# Designing a nanobody against ribosomal protein bS18

The target is bS18, a protein of the small subunit of the bacterial ribosome.

Target sequence: MNKMPTTPRKEAPRGRAKSRTECKVCEHDLMLTYKQPDELKRYMNKLGKILPRRASRLCAKHQRQLSREVKRARKMALLPYEVEP

Starting nanobody: QVQLQESGGGLVQAGGSLRLSCAKSGRLSSNYSMGWFRQAPGKEREFVAAINWSSGGTNYADSVKGRFTILRDKGMNTAYLQMNSLEPEDTAVYYCAAPELLNGRVPTEIFWGQGTQVTVSS

In silico complex, binder last:
């Protein structure tokens, strides 16, 4: 039983299944929208900063969406801007 | 806690002007915008204008650009909405809004005033 030669030739497969499994927005079809600022706050820290991908655990697509929607919400006075410590 | 109190609403004829005020009391947070929203009967609440409290930068809904001006007075902790060239379609309850920053607790909600009625007659 040798599994290995499988060095990832099929390597093409990497990544996407992991992204959907790790990203809760993908996993549960959640919506990231400025119209629901309470949901966006889950991805912000106490200083008002948007969490980086490692902390948000979102895939790249949804991290970009998160960033866009948080910035929209800030401009519309629905979420705060960052503060300095 | 933050409290917002709107004033300045009323009845005005089309083409007229009103100035709304939103006084903020309570503990001040750092950098955020204050904004105005409005809701007409049977319609969804819509964004009108917002001003960045520290920089003074403004944003307006397309439907009010050129007619409405948002201003702030940091010394009085008050935002103003100068509404000119009013149209019957501007009739709505106008709400002031300000978000609060998280400080290690569950984020507080957006603070909303109680609203002030603006009625524009033909």
């Amino acid at each position: 039983m040798n599994k290995m030669p499988t060095t990832p030739r099929k390597e093409a497969p990497r990544g996407r299944a992991k992204s959907r499994t790790e990203c809760k927005v993908c996993e549960h079809d959640l919506m990231l929208t400025y119209k629901q600022p309470d949901e966006l706050k889950r991805y912000m820290n106490k200083l008002g900063k948007i969490l980086p991908r490692r902390a948000s655990r979102l895939c790249a697509k949804h991290q970009r969406q998160l960033s866009r929607e948080v910035k929209r919400a800030r401009k519309m006075a629905l979420l705060p801007y960052e503060v300095e410590p | 806690q933050v409290q917002l109190q709107e004033s300045g609403g009323g009845l005005v004829q089309a083409g007229g002007s009103l100035r709304l005020s939103c006084a903020k009391s309570g503990r001040l947070s750092s950098n955020y915008s204050m904004g105005w929203f409005r809701q007409a009967p049977g319609k969804e609440r819509e964004f009108v204008a917002a001003i960045n409290w520290s920089s003074g930068g403004t944003n307006y809904a397309d439907s009010v650009k050129g007619r409405f001006t948002i201003l702030r007075d940091k010394g009085m902790n008050t935002a103003y909405l100068q509404m000119n060239s009013l149209e019957p379609e501007d009739t709505a309850v106008y709400y002031c809004a300000a978000p609060e920053l998280l400080n290690g607790r569950v984020p507080t909600e957006i603070f909303w005033g109680q609203g002030t009625q603006v009625t524009v007659s033909s």

The site combines helix and loop residues from two stretches of the target, Lys35 to Gly48 and the region from Arg74 onward. Numbering is sequential along each chain, with no antibody scheme applied. Every structure and outcome here is a computed prediction, untested by experiment.

Each step edits the template, meaning the best design so far, and is compared with it.

## Around the target's Leu78 and Pro80

Step 1. What does N52T/I110M, in CDR2 and CDR3, do?

Result: Predicted binding is reduced, and the starting design remains the template. Binder Asn52 only grazes target Tyr81, while binder Ile110 rests against target Leu78. The variant has no reliable docked position, and neither edit can be blamed individually.

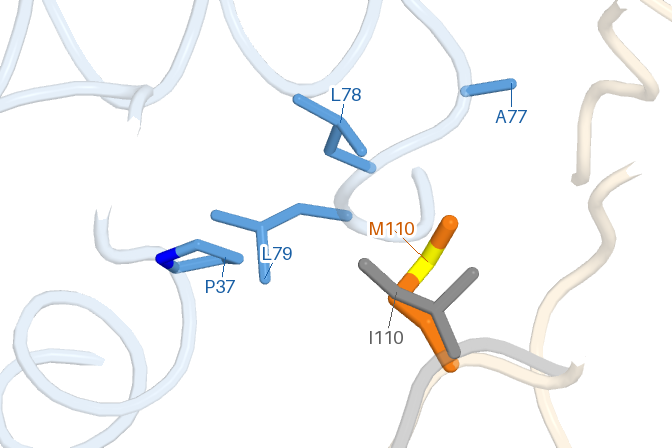
I110M laid onto the template's pose near target Pro37 and Leu78, with the old side chain gray, the new one orange and target residues blue. Only one of the repeated predictions is pictured each time, with dashes for its possible hydrogen bonds; the text counts only contacts that most of the models share.

Step 2. How does I110L fare?

Result: Predicted affinity increases, and this becomes the template. Like isoleucine, binder Leu110 packs against target Leu78. The contact partner is the same, so the gain may come from leucine's different branching fitting this nonpolar spot better.

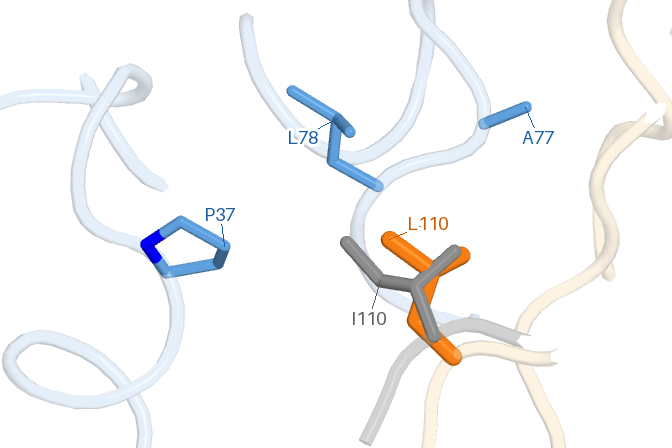
I110L beside target Pro37, Ala77 and Leu78.

Step 3. What follows from P99W/L101K in CDR3?

Result: The pair scores far below the template. Binder Pro99 lies against target Ala77, Leu78, Leu79 and Pro80, and binder Leu101 against target Pro80 and Val83. The variant cannot be placed with confidence. Added bulk or a charge on this nonpolar surface could be responsible.

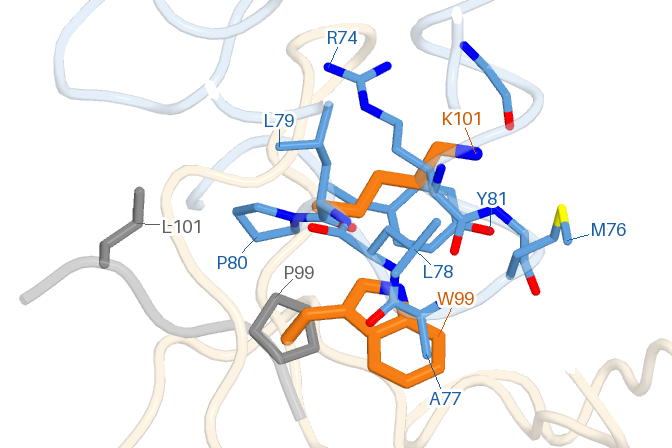
P99W/L101K laid onto the template's pose along target Arg74 to Tyr81.

Step 4. What is the effect of T108I, also in CDR3?

Result: Predicted binding is essentially unchanged, and the edit is not kept. Binder Thr108 makes a backbone hydrogen bond to target Lys41 and touches target Pro80. Isoleucine preserves both and adds packing against target Lys41 and Met44, with no evident benefit.

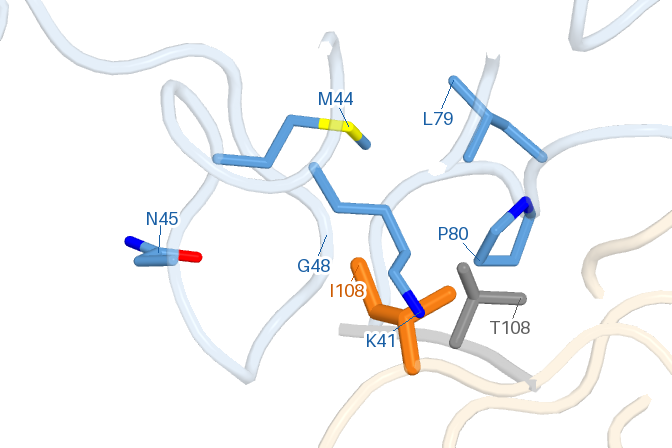
T108I among target Lys41, Met44 and Pro80.

Step 5. What happens with P99Y?

Result: The variant is predicted to bind much more weakly. Binder proline's fit along target Ala77 to Pro80 gives way to an uncertain placement. Tyrosine is larger and lacks the ring that restrains proline's backbone, and either difference could matter.

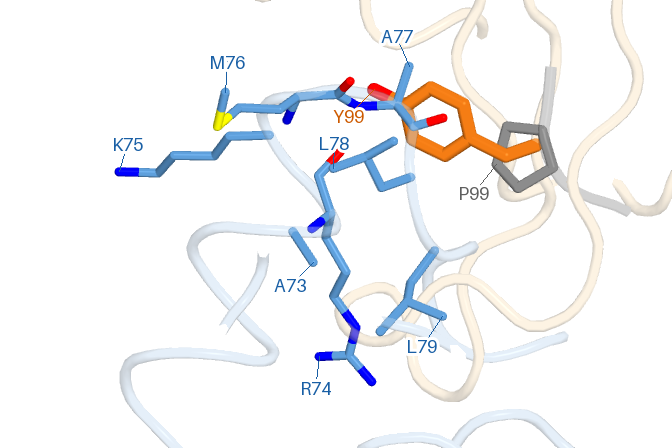
P99Y laid onto the template's pose near target Ala77, Leu78 and Leu79.

## The target's Met76 to Tyr81 stretch and its neighbors

Step 6. How does N52R/T108I compare?

Result: The pair is computed to be favorable and joins the template. Binder Arg52 packs against target Tyr81, which asparagine hardly reaches, and binder Ile108 repeats its contacts from step 4. Elsewhere, binder Asn31 gains a hydrogen bond to the backbone of target Glu82, and binder Trp112 meets target Leu78.

Since T108I alone is neutral, arginine's longer reach is the likelier cause, though the two edits may work together.

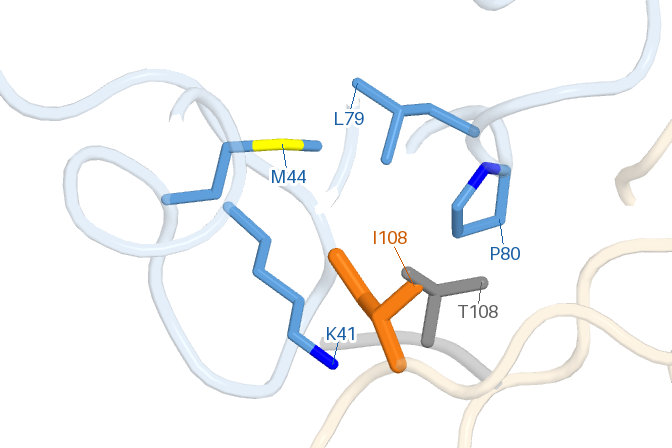
T108I with target Lys41, Met44, Leu79 and Pro80.

Step 7. What does L110R bring?

Result: It scores about level with the template, which keeps leucine. Binder Arg110 still packs against target Leu78, presumably through its long carbon stem, and adds a hydrogen bond to that residue's backbone.

The binder also shifts. Its Ser30 and Asn31 gain hydrogen bonds to the backbones of target Glu84 and Tyr81, respectively, while the bond to target Glu82 is lost. Binder Ser33 moves from target Ala77 to Tyr81, and binder Ile108 leaves target Met44. The gains and losses appear to cancel.

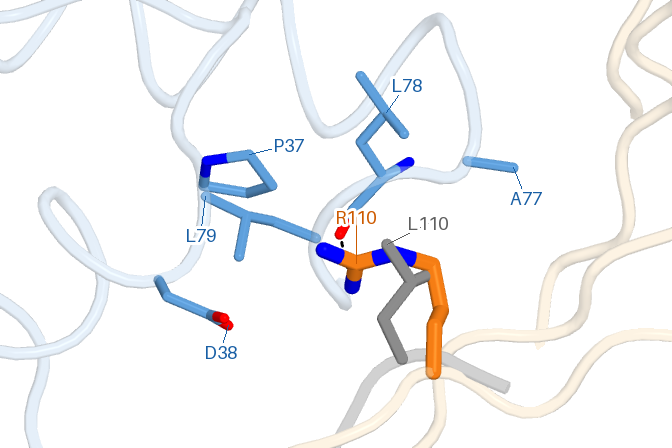
L110R near target Pro37, Asp38 and Leu78.

Step 8. What comes of A50K in CDR2?

Result: Predicted affinity decreases sharply. Binder Ala50 sits against target Met76, whereas the lysine variant has no dependable binding position. A long, charged side chain probably suits this close, nonpolar contact poorly.

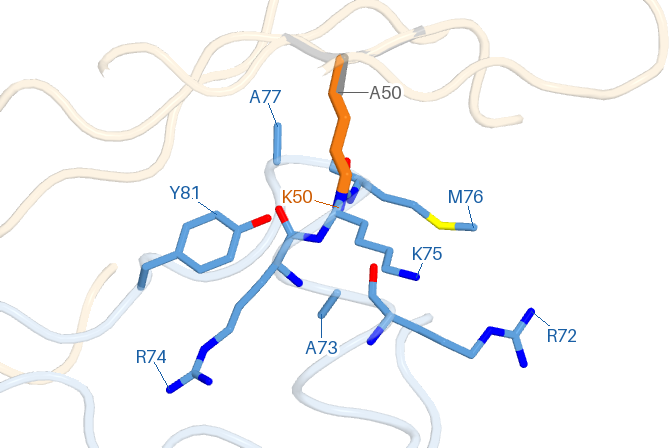
A50K laid onto the template's pose near target Lys75, Met76 and Ala77.

Step 9. How does P99V perform?

Result: It is computed to be strongly unfavorable. Valine is nonpolar and close to proline in size, yet no convincing complex replaces binder Pro99's packing on target Ala77 to Pro80. Excess bulk is therefore unlikely to be the whole explanation at this position.

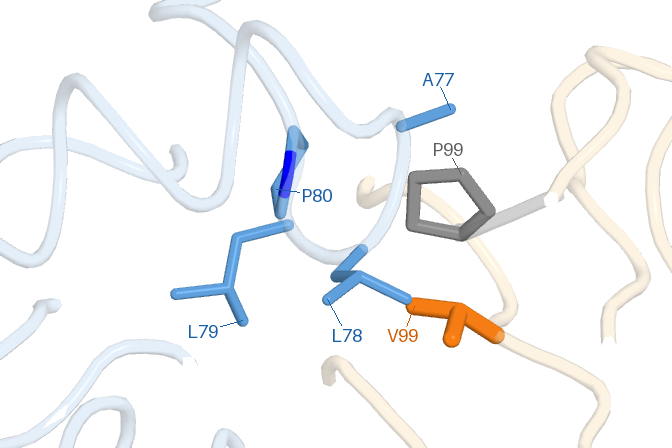
P99V beside target Ala77, Leu78, Leu79 and Pro80.

Step 10. And P99L?

Result: Predicted binding is greatly reduced. Leucine could in principle pack against the same four target residues, but the variant's placement is again uncertain. Aromatic and aliphatic replacements fare alike, suggesting that binder Pro99 supplies a particular shape or sets the course of CDR3.

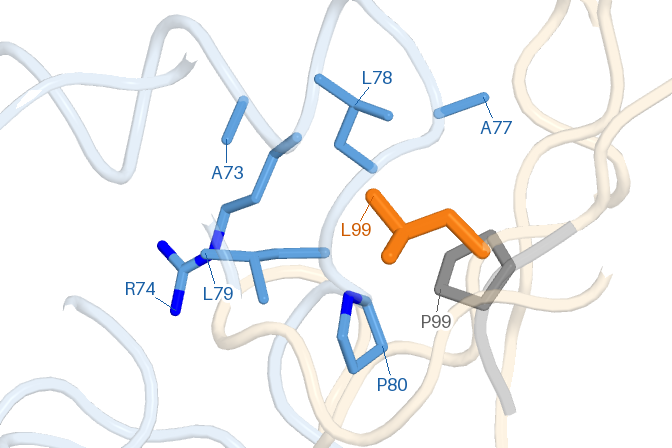
P99L laid onto the template's pose along target Ala77 to Pro80.

Step 11. What does N31V/R52F, in CDR1 and CDR2, do?

Result: This variant scores far below the template. Binder Asn31 packs on target Tyr81, shares a backbone-to-backbone hydrogen bond with it and bonds to the backbone of target Glu82. Valine holds no lasting contact. Binder Phe52 keeps arginine's partner, target Tyr81, and adds target Lys75 and Ala77.

Binder Tyr32 gains packing on target Pro80 and a hydrogen bond to the Tyr81 backbone, and binder Glu44 forms a salt bridge with target Lys35. However, binder Ser33 loses target Ala77, and binder Pro99 loses target Leu78 and Leu79. The new contacts seemingly cannot offset the lost ones, but the two edits' effects cannot be separated.

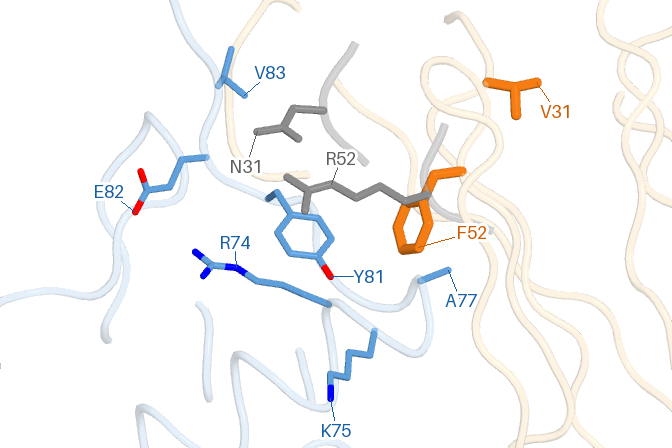
N31V/R52F near target Lys75, Ala77, Tyr81 and Glu82.

Step 12. What is the outcome of S33L in CDR1?

Result: Predicted affinity falls steeply. Binder Ser33 lies against target Ala77, and with leucine the complex is poorly defined. Two small side chains meeting may leave no room for a larger one.

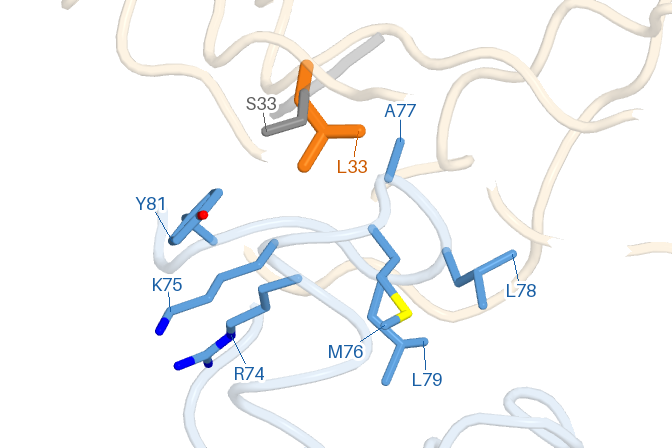
S33L laid onto the template's pose near target Met76, Ala77 and Tyr81.

Step 13. How does L110A fare?

Result: The variant is predicted to bind far more weakly. Binder Leu110 covers target Leu78, while the alanine variant settles into no clear position. Given that arginine is tolerated, this site seems to need enough side chain to reach Leu78, even if the tip is charged.

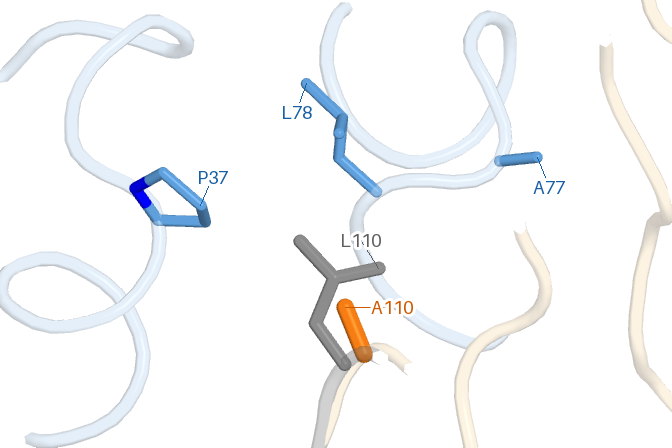
L110A beside target Pro37, Ala77 and Leu78.

Step 14. What happens with N59K in CDR2?

Result: The edit is computed to be highly unfavorable. Binder Asn59 only brushes target Lys75 and Met76, yet the variant cannot be docked reliably. Such light contacts do not explain the size of the loss, although repulsion from target Lys75 is plausible.

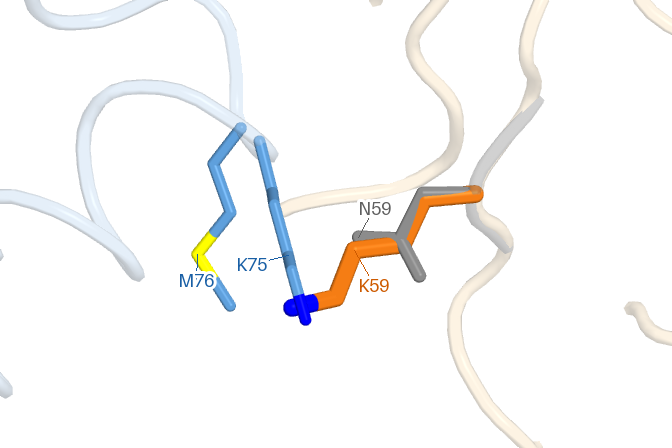
N59K laid onto the template's pose beside target Lys75 and Met76.

## CDR3 and the target's Lys41

Step 15. What follows from P99Y/I108D?

Result: Predicted binding is much reduced. The template's Pro99 lines target Ala77 to Pro80, and its Ile108 contacts target Lys41, Met44 and Pro80. The variant has no trustworthy placement. P99Y alone causes a large drop in step 5, so this reveals little about aspartate at binder position 108.

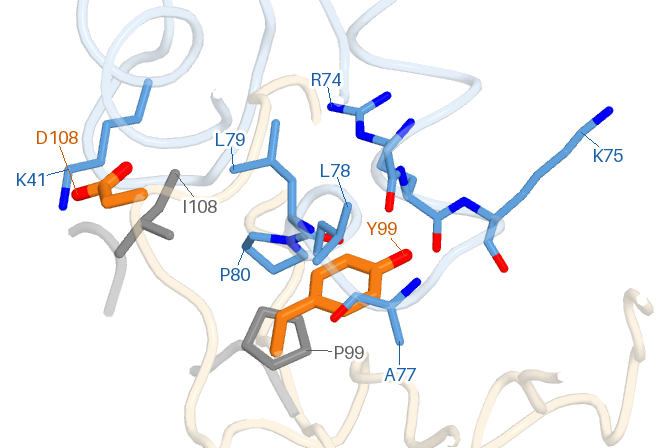
P99Y/I108D laid onto the template's pose near target Lys41 and Ala77 to Pro80.

Step 16. What is the effect of V106D?

Result: Predicted binding is improved, and the edit is carried forward. Binder Val106 has no persistent contact with the target, whereas Asp106 forms a salt bridge with target Lys41. The gain probably comes from giving an unengaged position a charge opposite to its neighbor's.

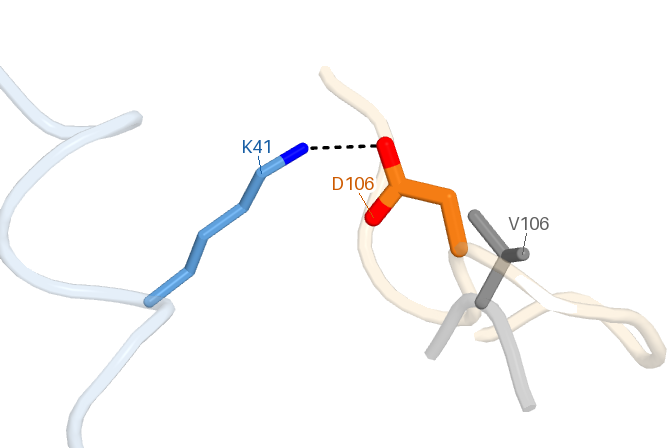
V106D beside target Lys41.

## The assembled interface

The best design carries N52R/V106D/T108I/I110L. It scores far above the starting nanobody, and its predicted interface is moderately confident.

Final sequence: QVQLQESGGGLVQAGGSLRLSCAKSGRLSSNYSMGWFRQAPGKEREFVAAIRWSSGGTNYADSVKGRFTILRDKGMNTAYLQMNSLEPEDTAVYYCAAPELLNGRDPIELFWGQGTQVTVSS

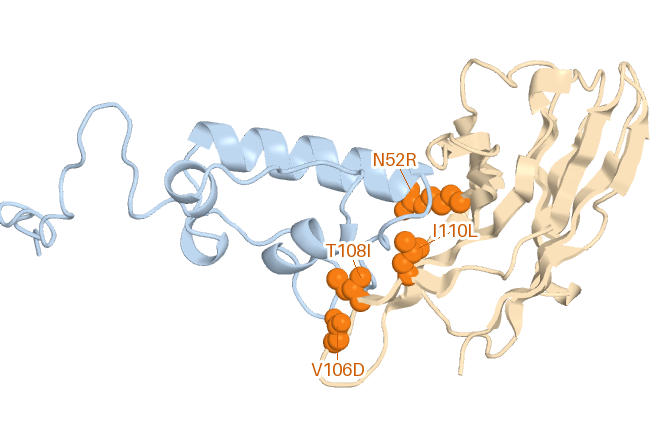
The final complex, with the target pale blue, the binder pale orange and the side chains that differ from the start as orange spheres.

## What bS18 wants from a binder

The predictions favor close packing along target Met76 to Pro80. Binder Pro99 spans most of this stretch, and every replacement tried scores far lower. Binder position 110 needs enough length to cover target Leu78, with leucine preferred to isoleucine and arginine about equal to leucine. Small residues suit binder positions 33 and 50, facing target Ala77 and Met76. The binder's framework residues Phe37, Phe47 and Trp112 add aromatic packing on target Met76 and Leu78, though none is varied here.

Around target Tyr81, the favored combination is binder Asn31 for hydrogen bonding and Arg52 for packing, with binder Leu101 nearby on target Pro80 and Val83. At target Lys41, the predictions favor an acidic partner at binder position 106. Binder position 108 makes its backbone hydrogen bond there with either threonine or isoleucine.

On the binder, the predictions argue against replacing Pro99, enlarging Ser33, shrinking position 110 to alanine, and putting lysine at 50 or 59, near the target's Lys75 and Met76.